# Fitting a nanobody to a DjlA N-terminal domain

A surface that mixes acidic and nonpolar side chains poses a chemical problem: a binder must cover the greasy parts without stripping water from charges it cannot pair. The target here, a co-chaperone DjlA N-terminal domain-containing protein from Rhodobacterales, offered such a site, spread over helices and loops. The binder was a 125-residue nanobody, numbered sequentially along its chain. All structures and outcomes were computed, and none was measured in an assay.

Target sequence: MIDALRSLFRPDAAPRSEVSADVAVAALLVDAARADDQYKPEERRAVVALLEHMFGLEHPEAELLCEKGEAAQAAAADIVRFTRVVKFAMEEDERIRLMEALWEIVLIDRDRDPEEDALLRRLAPLLAVSDHDSALGRQRVLARLAAG

Starting nanobody: QVQLVESGGGSVQAGGSLRLSCAASGKIDLRRLAGWFRQAPGKEREGVAALSAIASRIYYADSVKGRFTVSLDNAKNTVYLQMNSLKPEDTALYYCAAARSIFGKYPDPESYLYWGQGTQVTVSA

Predicted complex (target, then binder):
Amino acid sequence: MIDALRSLFRPDAAPRSEVSADVAVAALLVDAARADDQYKPEERRAVVALLEHMFGLEHPEAELLCEKGEAAQAAAADIVRFTRVVKFAMEEDERIRLMEALWEIVLIDRDRDPEEDALLRRLAPLLAVSDHDSALGRQRVLARLAAG
Amino acid sequence: QVQLVESGGGSVQAGGSLRLSCAASGKIDLRRLAGWFRQAPGKEREGVAALSAIASRIYYADSVKGRFTVSLDNAKNTVYLQMNSLKPEDTALYYCAAARSIFGKYPDPESYLYWGQGTQVTVSA
Repeated sequence: MIDALRSLFRPDAAPRSEVSADVAVAALLVDAARADDQYKPEERRAVVALLEHMFGLEHPEAELLCEKGEAAQAAAADIVRFTRVVKFAMEEDERIRLMEALWEIVLIDRDRDPEEDALLRRLAPLLAVSDHDSALGRQRVLARLAAG
Repeated sequence: QVQLVESGGGSVQAGGSLRLSCAASGKIDLRRLAGWFRQAPGKEREGVAALSAIASRIYYADSVKGRFTVSLDNAKNTVYLQMNSLKPEDTALYYCAAARSIFGKYPDPESYLYWGQGTQVTVSA
């Protein structure tokens, strides 16, 4: 039973209708940046920088991944396609790191829209990240912003 | 009791080919991040190739692009390095490495937790 479930996520037999985990991460970060119908250049730069850091990418590679995320986010009917990939393919610590990155995108904008906070409150359970771990991630972002 | 075991090293003339294998045992999941490093005598260990099947990402050092191919057989939990058009400067001890996270700098040894013992590749002129 467990082995049959694992075979659905084999790397050499990539899911036919699902995006890869790197594109799913990029699409979720882009979705957070687009949450208030504004996609500001500073938010896009933050998405690219987070992709550089998280995946150890050079800037051109992170730009390309961001573009793939933008296309995937724009084409999707809803975010469940991406959260499903994250939930089933990523370990808890990886999902917590992603949740923290999502908070970083939302908190970078001083004129923050309440709908961005609402998006992230809905995202945490979809990523199988506890409210506690999400709140800790948010606090870590706030601490970094205050220091710098 | 987790281990990475390399095989397939040996001696070959310049222009030849070799295929390295690295089988993982225990709880190591090579789909997350697996890579190949090499170290020639008197030089620092350098990243050669790496992949994360889960993240759908592949890294190659500039010196091996177009000649080397990294791949994964998930059923055998084995990562491979196909080395074509070998040059004397490819002579080194080749190490397999793995990590539990899909994040990190793929050519950076600090991104990896598990290491094999290495297999020698010698390319004669």

Each variant was made from the best design so far, the current lead, and compared with it. Every swap refers to a binder residue.

## CDR3 and the flanking loops

The first swap was G104Y, in CDR3. The glycine made backbone hydrogen bonds with the backbones of target M54 and G56. Predicted affinity turned out lower, and the variant had no reliable docked position. A large ring may have been hard to accommodate where the chains ran so close together.

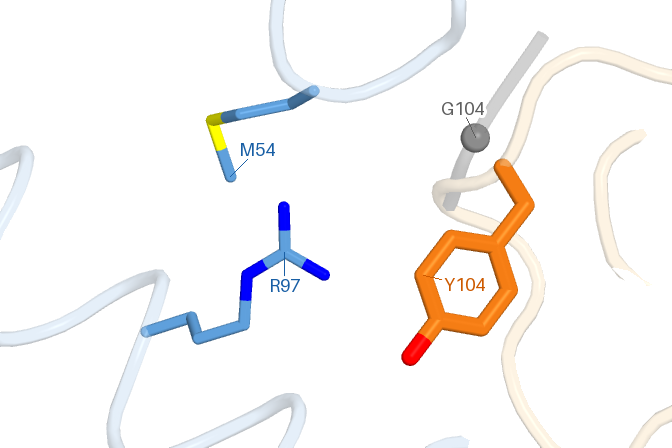
G104Y near target M54 and R97, with the old side chain in gray, the new one in orange and target residues in blue. Here and below, any dashes link polar atoms that lie close in one sampled model; the text counts only contacts that most of the models share.

R31W in CDR1 came together with S56R in CDR2. The arginine had only grazed target R10 and P11, and the serine target S20 and D22. According to the prediction, the pair rendered the binder less potent. Its placement became uncertain, and such faint original contacts did not explain the loss or identify the swap responsible.

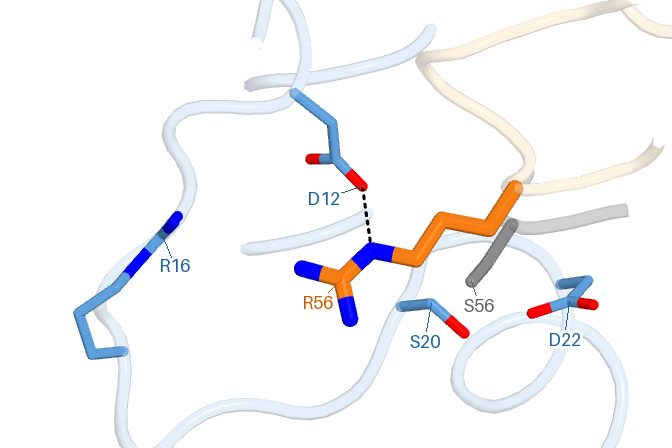
S56R with target D12, R16, S20 and D22.

R32W replaced a CDR1 arginine that formed salt bridges with target E91 and E94, lay against E91 and hydrogen-bonded to the backbone of A89. This variant was expected to bind less tightly than the current lead. No dependable pose emerged. Tryptophan carries no charge, so it probably left the glutamates without a suitable partner.

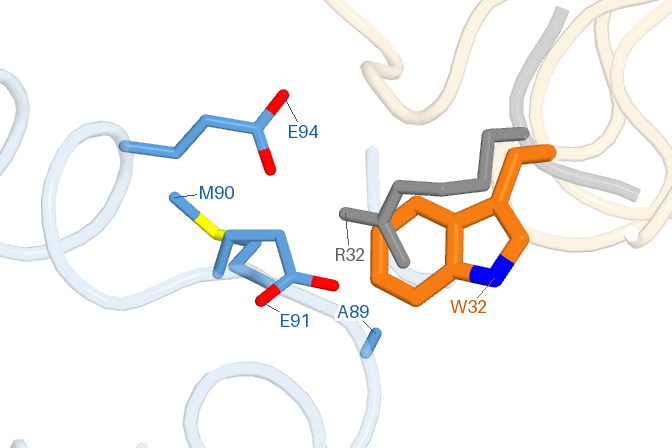
R32W with target A89, M90, E91 and E94.

F103S removed a CDR3 ring nestled among target M54, F55, M90, E94 and R97. The computed verdict was that it destabilized binding. The binder could no longer be placed with confidence, plausibly because a small, polar serine could not cover the target's methionines and phenylalanine.

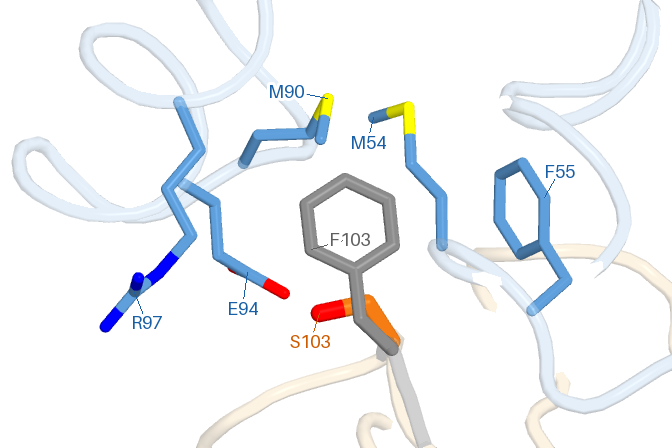
F103S with target M54, F55, M90, E94 and R97.

The next variant combined A53G, at a CDR2 residue that brushed target P11, with G104P, at the glycine bonded to the target's backbone. In predicted binding it was a step backward, and its pose was unresolved. Proline lacks an amide hydrogen and restricts the backbone, making it a reasonable suspect, although the added flexibility of G53 could also have mattered.

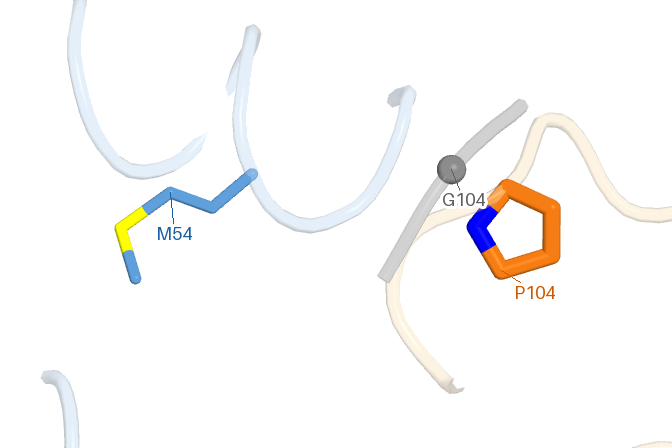
G104P beside target M54.

R32I and R100H changed the arginine paired with target E91 and E94, along with a CDR3 arginine that only skimmed E94. It seemed from the modelling that they left affinity much lower. No clear binding arrangement remained. Removing positive charge beside the glutamates was a likely cause, since histidine is mostly neutral at physiological pH, but the swaps' shares could not be separated.

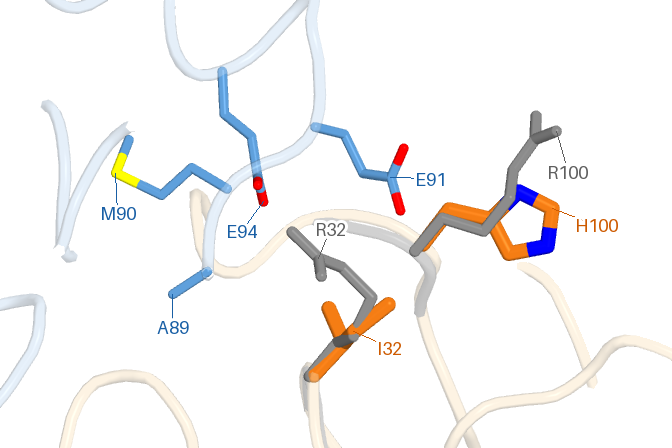
R32I and R100H laid onto the earlier design's pose, with target A89, M90, E91 and E94.

A53L enlarged the alanine at the fringe of target P11. Predicted affinity came out essentially unchanged. The leucine made no lasting contact with the target, which suggested that the extra nonpolar bulk had nothing to grip. The starting design remained the lead.

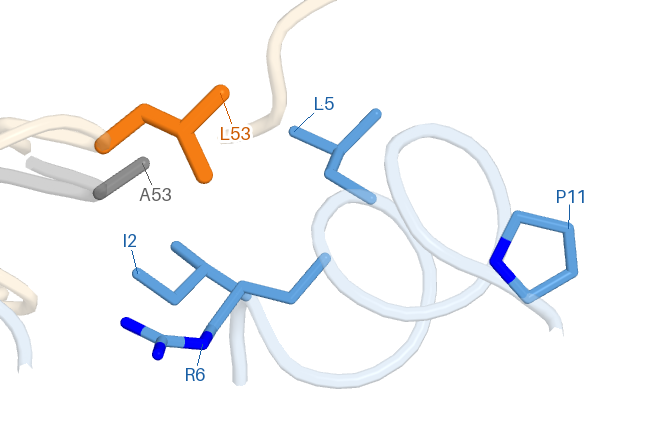
A53L with target I2, L5, R6 and P11.

G104A added just a methyl group to the glycine bonded to target M54 and G56. The modelled binder was about as potent as the current lead. Both backbone interactions survived, binder A55 met target F55, and binder F103 gained a backbone hydrogen bond to target R97. The position apparently had room for a methyl but gained nothing overall from it, and the swap was not kept.

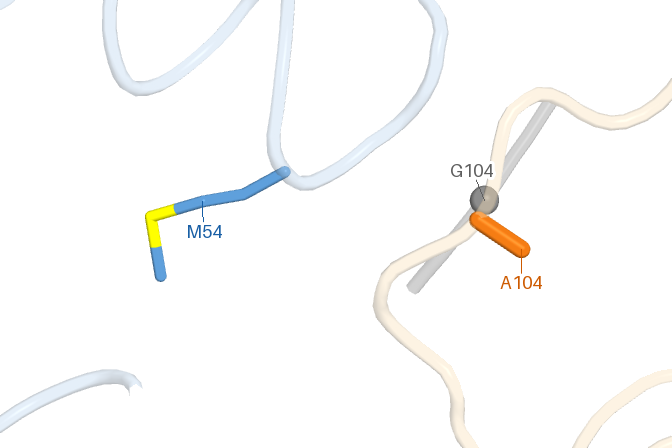
G104A beside target M54.

## CDR2 and the central nonpolar patch

I28T altered a CDR1 residue with no persistent target contact, while I54L altered a CDR2 residue resting on target A89. The variant was predicted to bind more tightly, and it became the current lead. T28 stayed clear of the target, whereas L54 kept the A89 contact and added a backbone hydrogen bond to the backbone of target A21.

Elsewhere, binder S101 settled against target E94 and binder F103 reached target V25. Contacts were lost between binder R32 and target E94, binder F103 and target R97, and binder G104 and target G56. Leucine branches farther from the backbone than isoleucine and may have seated the loop better, though this variant alone could not assign the credit.

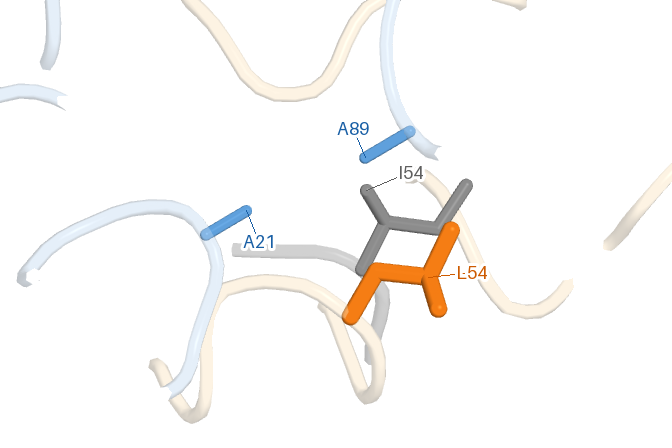
I54L with target A21 and A89.

L54I and G104P were then combined. The leucine had touched target A21 and A89, and the glycine was still bonded to the backbone of target M54. The pair was computed to be strongly destabilizing for binding, with no trustworthy pose. Proline may again have disrupted the backbone pairing, but the return to isoleucine could have contributed.

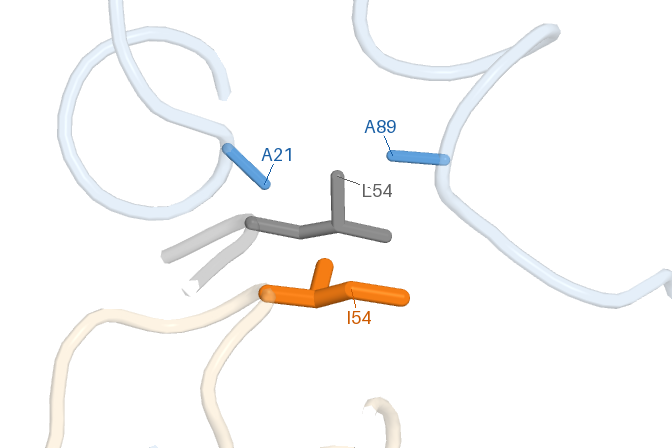
L54I with target A21 and A89.

F103Y and G104R changed neighbours in CDR3: the ring lying among target V25, M54, F55, M90 and E94, and the glycine bonded to M54. In predicted binding, this was a large step backward. The complex had no well-defined geometry. Burying a tyrosine hydroxyl among nonpolar groups could have been costly, as could crowding an arginine into the glycine's place.

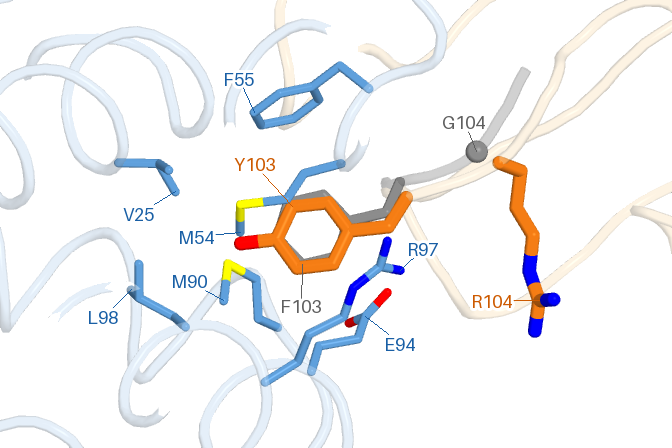
F103Y and G104R with target V25, M54, F55, M90, E94, R97 and L98.

L54I was next made alone, changing the contact with target A21 and A89 while retaining T28. It appeared to leave computed affinity lower. The pose shifted, and I54 kept the A21 hydrogen bond but no longer lay against A89. Binder F103 traded target V25 for R97, and binder R32 regained its salt bridge with target E94.

This comparison isolated an advantage for leucine, probably one of shape, since the two side chains are isomers. It also suggested that proline had deepened the loss when L54I was paired with G104P.

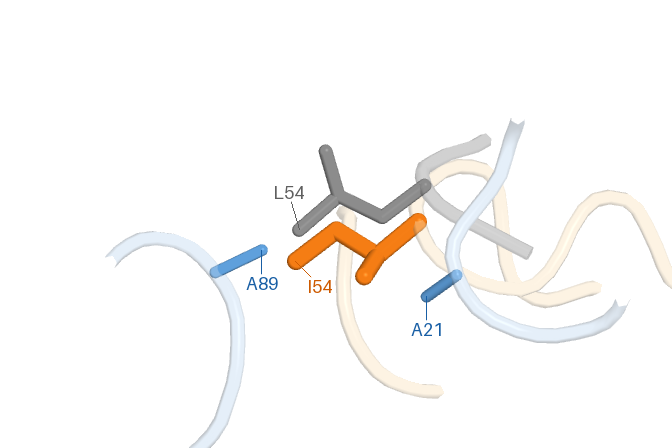
L54I on its own, with target A21 and A89.

L54K and R57T both lay in CDR2. The leucine contacted target A21 and A89, while the arginine leaned on target D22 and L57 and formed a salt bridge with D22. Predicted affinity turned out far lower, and the docking was uncertain. Placing a charge at a nonpolar contact and removing the aspartate's partner were both plausible causes.

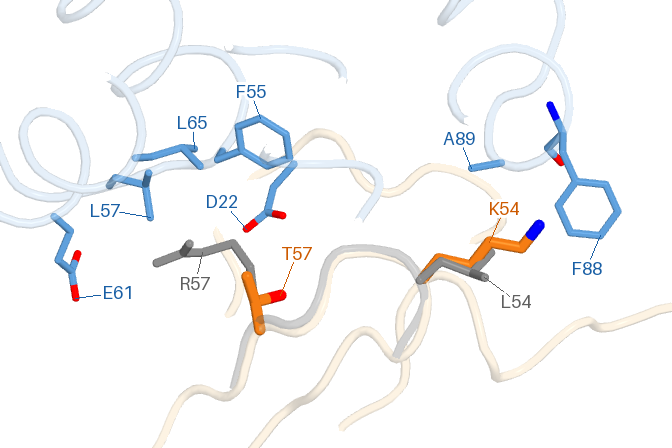
L54K and R57T laid onto the earlier design's pose, with target D22, F55, L57, E61, L65, F88 and A89.

## CDR3 and its packing partners in CDR2

S101A removed the hydroxyl from a CDR3 serine that touched and hydrogen-bonded to target E94. The swap rendered the binder far more potent in the prediction, and this variant became the current lead. A101 still lay against E94, which now formed a hydrogen bond with the backbone of binder F103. Binder R31 and L54 also gained contact with target F88. Losing the hydroxyl may have freed the glutamate for a better partner and let the loops settle closer.

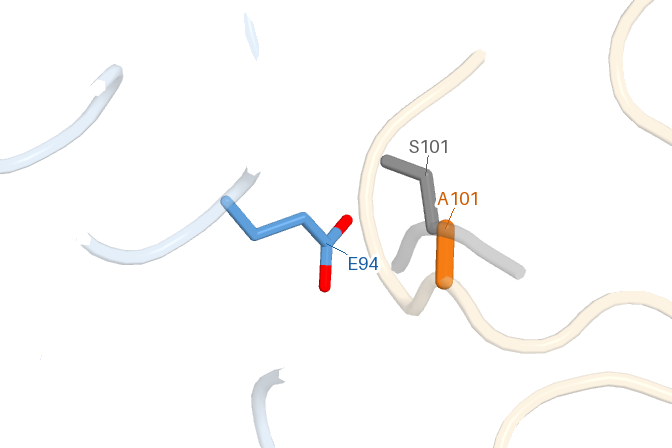
S101A beside target E94.

L54N and F103G changed the leucine, now touching target A21, F88 and A89, and the ring surrounded by target V25, M54, F55, M90, E94 and R97. The variant was expected to bind much less tightly than the current lead. It had no credible pose. Both swaps removed nonpolar surface, and either could have undermined the packing.

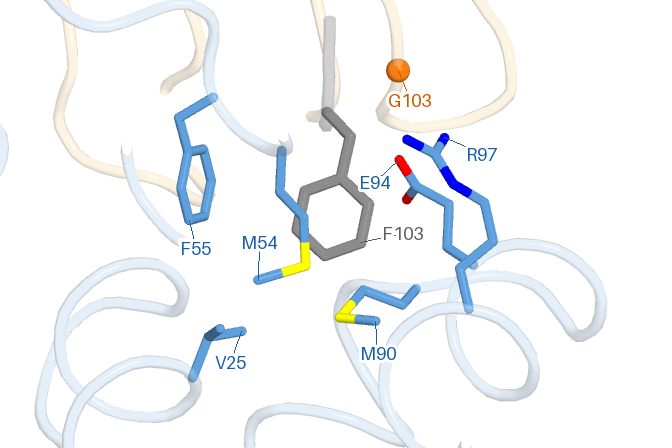
F103G laid onto the earlier design's pose, with target V25, M54, F55, M90, E94 and R97.

L54G alone deleted the side chain that rested on target F88 and A89, at the residue whose backbone bonded to A21. The computed effect on binding was strongly destabilizing, and the binder's position became unclear. Glycine could in principle still make the backbone bond, so the loss pointed to missing side-chain packing, perhaps compounded by a floppier loop.

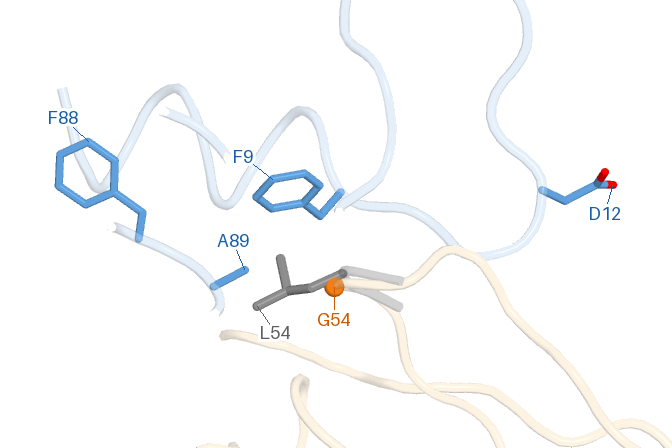
L54G with target F9, D12, F88 and A89.

P107L replaced a CDR3 proline that had no regular contact with the target. In predicted binding it was an improvement, and it was carried forward. L107 made no steady contact either, but binder R57 gained a salt bridge with target E61, and binder Y59 lay against and hydrogen-bonded to the same glutamate. Binder R32 stopped packing against target E91. The effect was presumably indirect, perhaps through a change in loop shape, though the contacts did not reveal how.

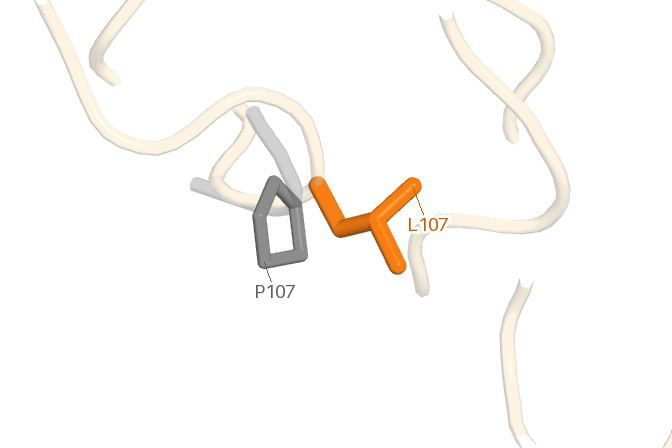
P107L, with no target residue close enough to be drawn.

## The interface as a whole

The best design carried I28T, I54L, S101A and P107L. It was predicted to bind far better than the starting nanobody, with a confidently modelled interface.

Final nanobody: QVQLVESGGGSVQAGGSLRLSCAASGKTDLRRLAGWFRQAPGKEREGVAALSALASRIYYADSVKGRFTVSLDNAKNTVYLQMNSLKPEDTALYYCAAARAIFGKYLDPESYLYWGQGTQVTVSA

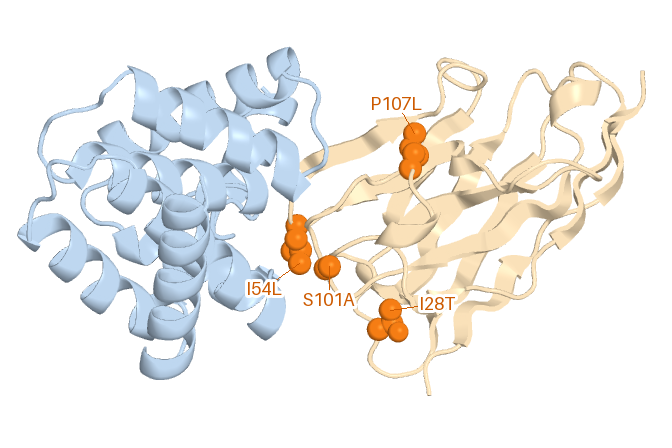
The final complex, with the target in pale blue, the binder in pale orange and the side chains that differ from the start as orange spheres.

The predictions favored a nonpolar core built on two binder residues. F103 supplied an aromatic ring for the patch around target V25, M54, F55 and M90, with binder I102 alongside. L54 rested on target F88 and A89 and paired its backbone with A21, and leucine served better there than isoleucine or glycine.

Around that core, the modelled interface matched acids with polar partners. Binder R32 and R100 paired with target E91, binder R57 with target D22 and E61, and binder Y59 with E61. Target E94 bonded to the CDR3 backbone, and alanine was favored over serine beside it at binder position 101. Binder position 104 suited glycine or alanine, small enough to pair with the backbone of target M54. Away from the contact surface, leucine was preferred to proline at binder position 107, while the contribution of T28 was never isolated.

The predictions argued against bulk or proline at binder position 104, against small or polar replacements for L54 and F103, and against removing the positive charge of R32.